The target is a bacterial four-helix bundle protein.

Target sequence: MNQQQNPKESDWKQFRKMVPGLRERYLEETIPYIQDVLNDKNRTPTQRFWDTYKKMEKTGRILEDCLDGHSRSKMEMYMSLMFRYGLLKDEDLKHFSEELQDNLQRIRGFWER

Starting minibinder: MPGELTPSELKRLLKELAGYTIEEAEKKLREGNISDEEKQNLFDNIDFIKDRANRFIADSDDDADAEEMREVIRDLEAIRRRLQ

In silico complex, binder last:
């Protein structure tokens, strides 16, 4: 399999179907950390406000980087990024073709950790 | 905090995506029979990485990291020219 080919239609449809749930799971995992900053009594009210804003902005950048502009030709690049950021997990990959799983493992082999 | 990458980790990720993409492009150039669709897919992947590398540079507080990422962009631009 070469990366220059578009992914299978079934994998692309599965990806699009999963994305809303992956977004919501990621946000559910992240929001408690944002709440901790907002509720931190060791910060002044000014610090609580702006530190919360900045942490939400970072989360928004991760969502943008991973989720804005999905296309079939870029699907594997987005999935690799989403995997590194934690939006996509090993158990999620089992819903995709063996061909896609193999290609994603080759990409992961270029980053080892 | 889930999903947060350090600048070092993000730099490494972008370098690895670029390395993989450049290797795939070089393989196709050696074969000498790349289709228009395959070429466009490589261009799309190059654009994906360049966009994120440029944002890394804009956000970076480390001149060495920024320069490493400019080098990645130059390598991607060089391979794009060879594919055209």
């Amino acid at each position: 399999m070469n990366q220059q080919q578009n992914p299978k239609e079934s994998d692309w449809k599965q990806f699009r179907k999963m994305v809303p749930g992956l977004r919501e799971r990621y946000l559910e995992e992240t929001i408690p950390y944002i709440q901790d900053v907002l509720n931190d009594k060791n910060r002044t009210p000014t610090q609580r406000f702006w530190d919360t804003y900045k942490k939400m902005e970072k989360t928004g950048r991760i969502l943008e980087d991973c989720l804005d502009g999905h296309s079939r030709s870029k699907m594997e690049m987005y999935m690799s990024l989403m995997f590194r950021y934690g939006l996509l997990k090993d158990e999620d990959l089992k819903h995709f073709s063996e061909e896609l799983q193999d290609n994603l493992q080759r990409i992961r082999g270029f980053w080892e950790r | 905090m889930p999903g947060e990458l350090t600048p070092s980790e993000l730099k490494r990720l972008l370098k690895e995506l670029a390395g993989y993409t450049i290797e795939e492009a070089e393989k196709k150039l050696r074969e000498g029979n790349i289709s228009d669709e395959e070429k466009q897919n490589l261009f799309d992947n190059i654009d994906f990485i360049k966009d994120r590398a440029n944002r890394f540079i804009a956000d970076s507080d480390d001149d060495a990291d920024a320069e490493e990422m400019r080098e990645v962009i130059r390598d991607l631009e060089a391979i794009r020219r060879r594919l055209q």

Every structure and outcome here is computed, and none has been confirmed by experiment.

The first trial is E16L+R55E. On the binder, E16 rests against the target's F110 and W111, while R55 forms a salt bridge with target D65 near R61. Predicted binding is greatly diminished, and no reliable complex emerges. Reversing the charge beside D65 may contribute, though the replacements cannot be separated.

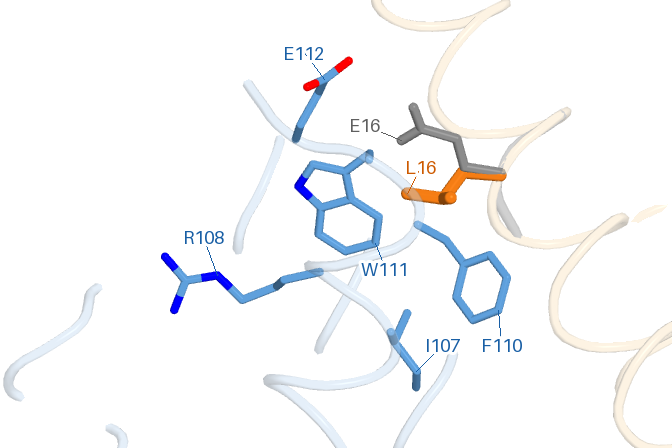
E16L near F110 and W111 on the earlier pose, with the old side chain gray, the new one orange and target residues blue. The close-ups each come from a single predicted structure, whose polar contacts are dashed; the text goes by what most predictions agree on, which may be fewer bonds.

Next comes P2Y+E38I. The binder's loop residue P2 lies against target E29 and Y33, its backbone hydrogen-bonding to Y26, and binder E38 touches target Q4. This variant is probably a much weaker binder than the parent sequence. With no dependable pose, the cause is unclear.

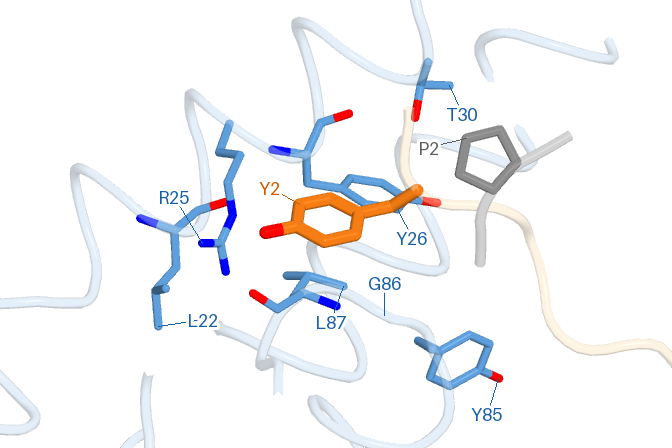
P2Y on the earlier pose, near target Y26 and T30.

P2A+R52V changes that proline again, along with a second-helix arginine that touches target L81 and hydrogen-bonds to the D65 backbone. Predicted affinity turns out far lower, again without a credible pose. Valine may be too short, or proline's rigidity may matter.

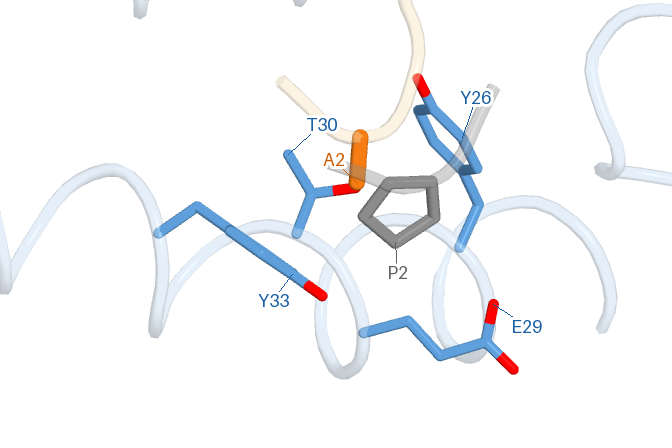
P2A on the earlier pose, near target Y26, E29 and Y33.

N45W+R52F replaces the same arginine and an asparagine resting on target M77. The pair likely favors complex formation and becomes the parent sequence. Binder W45 keeps M77 and adds a hydrogen bond to the target's S73 backbone, while F52 lies against D65 and L81. Large rings plausibly cover this partly hydrophobic surface better.

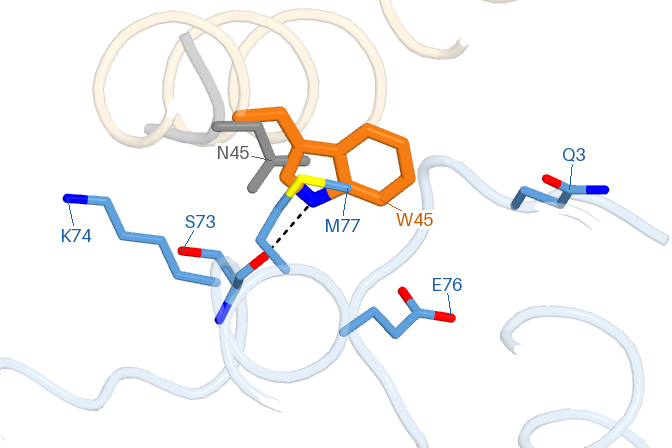
N45W beside target S73 and M77.

E24L+N41H+W45V alters the new tryptophan and two binder residues that hydrogen-bond to target Q4. The variant may well bind far less tightly, and its placement is uncertain. Valine lacks tryptophan's reach and side-chain hydrogen bond, although either companion could share the blame.

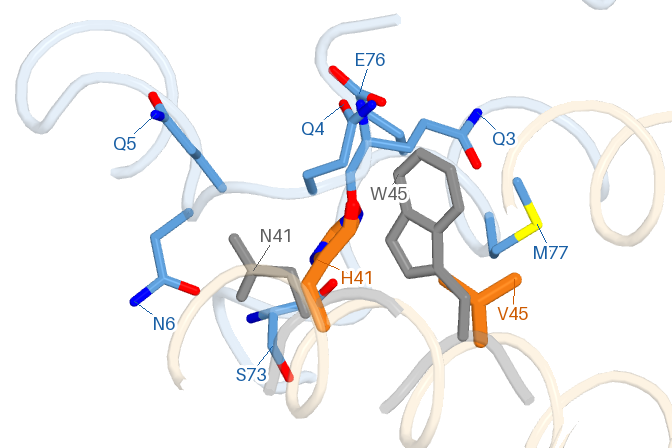
N41H and W45V with target Q4, S73 and M77.

In L13A+E23Y+N41T, the outgoing leucine touches target L81 and R84, the glutamate F110, and the asparagine Q4. Predicted binding appears enhanced, and all three are carried forward. Binder A13 retains only R84, Y23 meets F110, and T41 preserves the hydrogen bond to Q4's backbone. Aromatic packing against F110 could help, but no replacement is isolated.

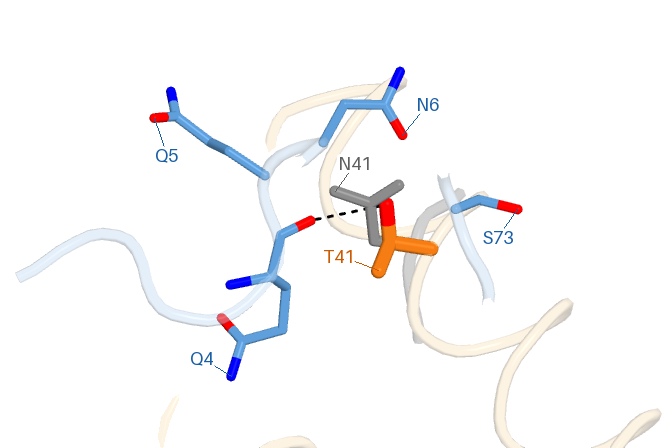
N41T beside target Q4, Q5 and N6.

L10I+I49F changes a leucine grazing target L81 and Y85 and an isoleucine against M77. The result is probably a much weaker binder than the parent sequence. I10 only brushes Y85, and F49 still meets M77, but binder L17 moves from M77 to L81. The ring may crowd its neighbors.

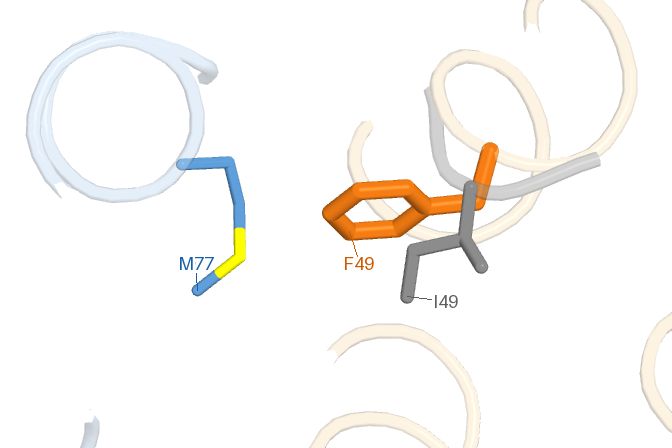
I49F beside target M77.

Y20R+T21S acts on the first helix, where the tyrosine lies against target I107 and F110 and the threonine skims M77. Computed affinity falls sharply. R20 keeps only F110, S21 makes no lasting contact, and the binder shifts, breaking the backbone hydrogen bond from its G3 to target Y85. Arginine probably substitutes poorly for a ring on this hydrophobic patch.

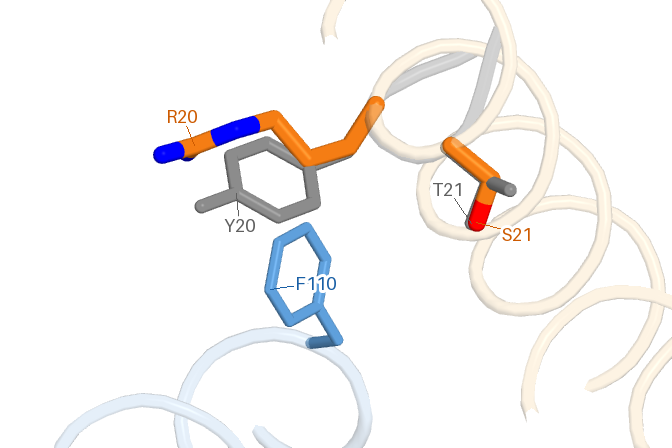
Y20R and T21S with target F110, the old binder laid onto the new pose.

L17M+E24V replaces a leucine on target M77 and a glutamate that touches Q3 and hydrogen-bonds to Q4. This likely favors complex formation, giving a new parent sequence. Binder M17 reaches target S80 as well as M77, and V24 settles against Q5. Flexible methionine may fit the surface better, though valine could also contribute.

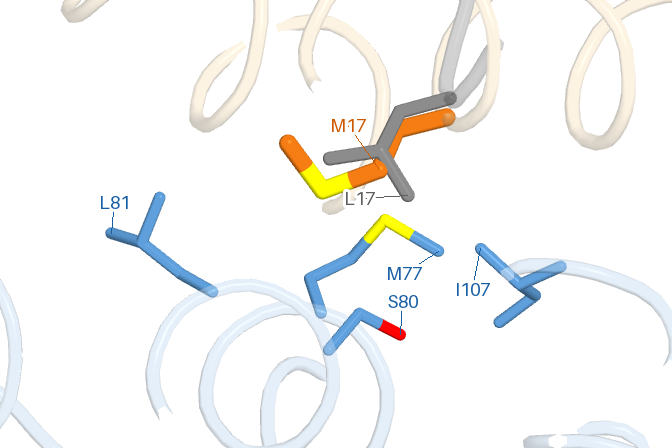
L17M among target M77, S80, L81 and I107.

In K15Q+L42F, the binder's lysine just reaches target R113 and its leucine rests on Q5. The variant may well bind much less tightly. Q15 has no persistent partner, F42 meets Q4, and the pose moves, again separating binder G3 from target Y85. The bulkier ring may be displacing the binder.

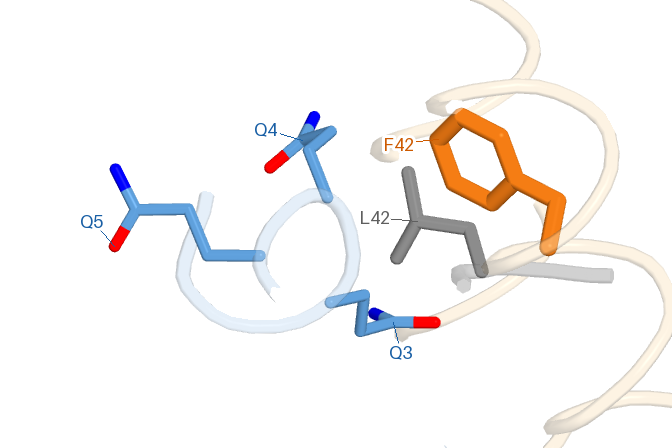
L42F beside target Q3, Q4 and Q5.

E4F+E37I removes two binder glutamates, one salt-bridged to target K55, the other hydrogen-bonded to N6. Predicted binding appears essentially unaffected, and the parent sequence stays. F4 lies against target K58, T59 and I62, I37 loses contact, and binder G3 trades Y85 for Y26. New packing may offset the lost polar bonds.

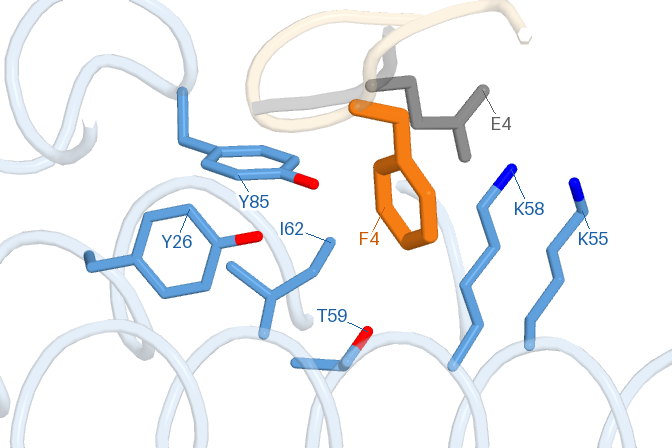
E4F near target K55, K58, T59 and I62.

E4N+E38Q+W45Y changes binder E4, paired with target K55; E38, whose backbone bonds to Q5; and W45, at S73 and M77. The binder is probably far weaker for it. N4 hydrogen-bonds to target K58, Q38 touches Q4, and Y45 keeps M77 but bonds to E76 instead of S73. Since position 4 has just tolerated losing its charge, the missing tryptophan is a reasonable suspect.

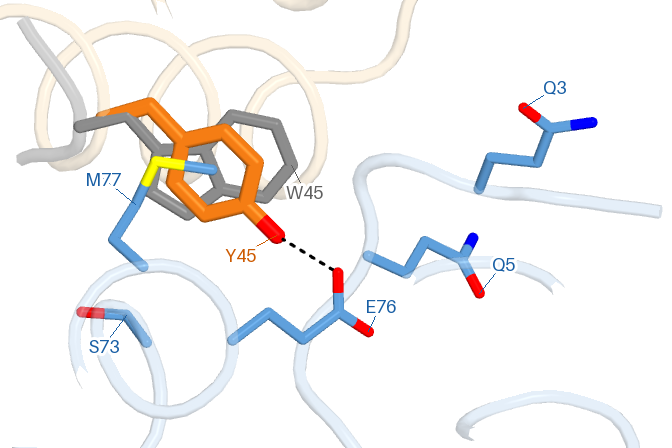
W45Y with target S73, E76 and M77.

E16G+F48Y replaces a glutamate that now pairs with target R84 and touches W111, and a phenylalanine against M77, Y78 and L81. Predicted affinity turns out lower. Y48 keeps those partners, adding K74 and a hydrogen bond to D65's backbone, while G16 only grazes the target. Losing the salt bridge and placing glycine in a helix may outweigh those gains.

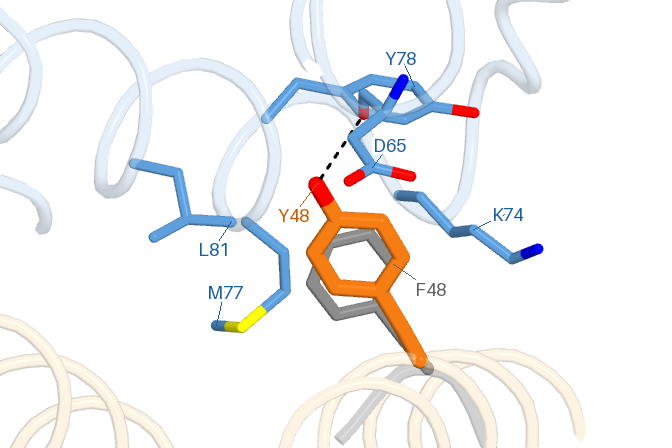
F48Y among target D65, M77, Y78 and L81.

In M1P+K15Q+D59E, the methionine touches target Y33 and K55, the lysine brushes R113, and the aspartate has no steady partner. The combination likely favors complex formation and becomes the parent sequence. P1 keeps Y33, Q15 stays clear, and E59 forms a salt bridge with target R61, plausibly through its longer reach. K15Q's presence here points to L42F as the earlier liability.

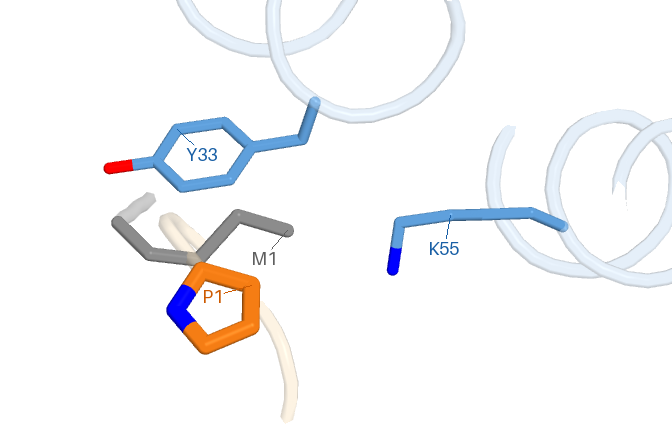
M1P beside target Y33 and K55.

Y20E+F52A+R55M removes the binder's tyrosine from target R106, I107 and F110, its phenylalanine from D65 and L81, and its arginine from R61 and the D65 salt bridge. The variant may well bind far less tightly, and no trustworthy pose is found. Giving up both rings and a charge pair probably costs too much.

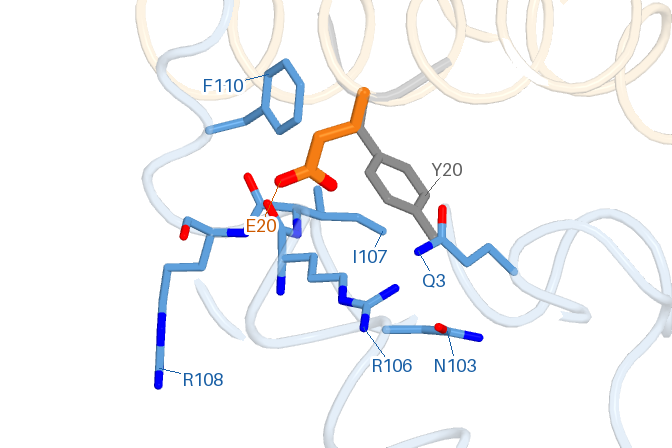
Y20E on the earlier pose, near target R106, I107 and F110.

M17L+E38D+F52Y changes a methionine on target M77 and I107, a glutamate skimming Q4 and Q5, and the phenylalanine at D65 and L81. Predicted binding is greatly diminished. Yet L17 adds target L81, D38 hydrogen-bonds to Q5's backbone, and Y52 hydrogen-bonds to D65. These contacts do not explain the drop.

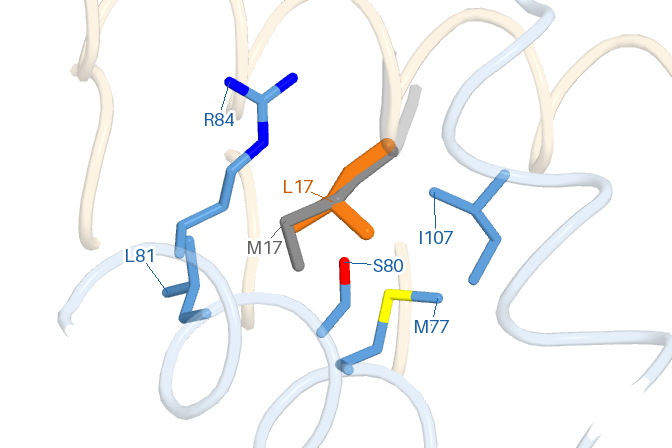
M17L among target M77, L81 and I107.

The best design is therefore the one completed by M1P+K15Q+D59E, predicted to bind far better than the start.

Final minibinder: PPGELTPSELKRALQEMAGYTIYVAEKKLREGNISDEEKQTLFDWIDFIKDFANRFIAESDDDADAEEMREVIRDLEAIRRRLQ

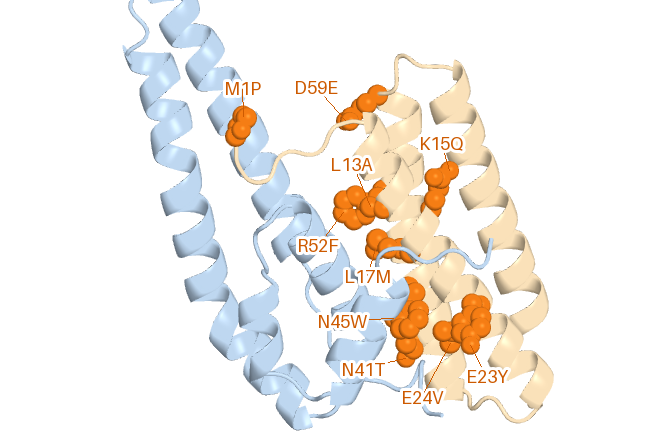
The final complex, target pale blue and binder pale orange, with side chains changed from the start as orange spheres.

The predictions favor a hydrophobic center over the target's M77, Y78 and L81, built from binder M17, W45, F48, I49 and F52, with W45 also hydrogen-bonding to the S73 backbone. They favor aromatic rings at binder positions 20 and 23 against target F110, with Y20 extending to I107. Around these sit complementary charges: binder E16 for target R84, R55 for D65, and E59 for R61. The binder's opening loop holds P2 against target Y33 and G3 against Y85, while positions 4 and 37 seem more forgiving.

Because replacements always came in groups, individual roles remain inferences. Still, the predictions argue against shrinking positions 45 or 52, charging position 20, putting phenylalanine at 42 or 49, or introducing glycine at 16. Variants with tyrosine at 48 or 52 gained hydrogen bonds yet fared worse, so extra contacts alone are a poor guide.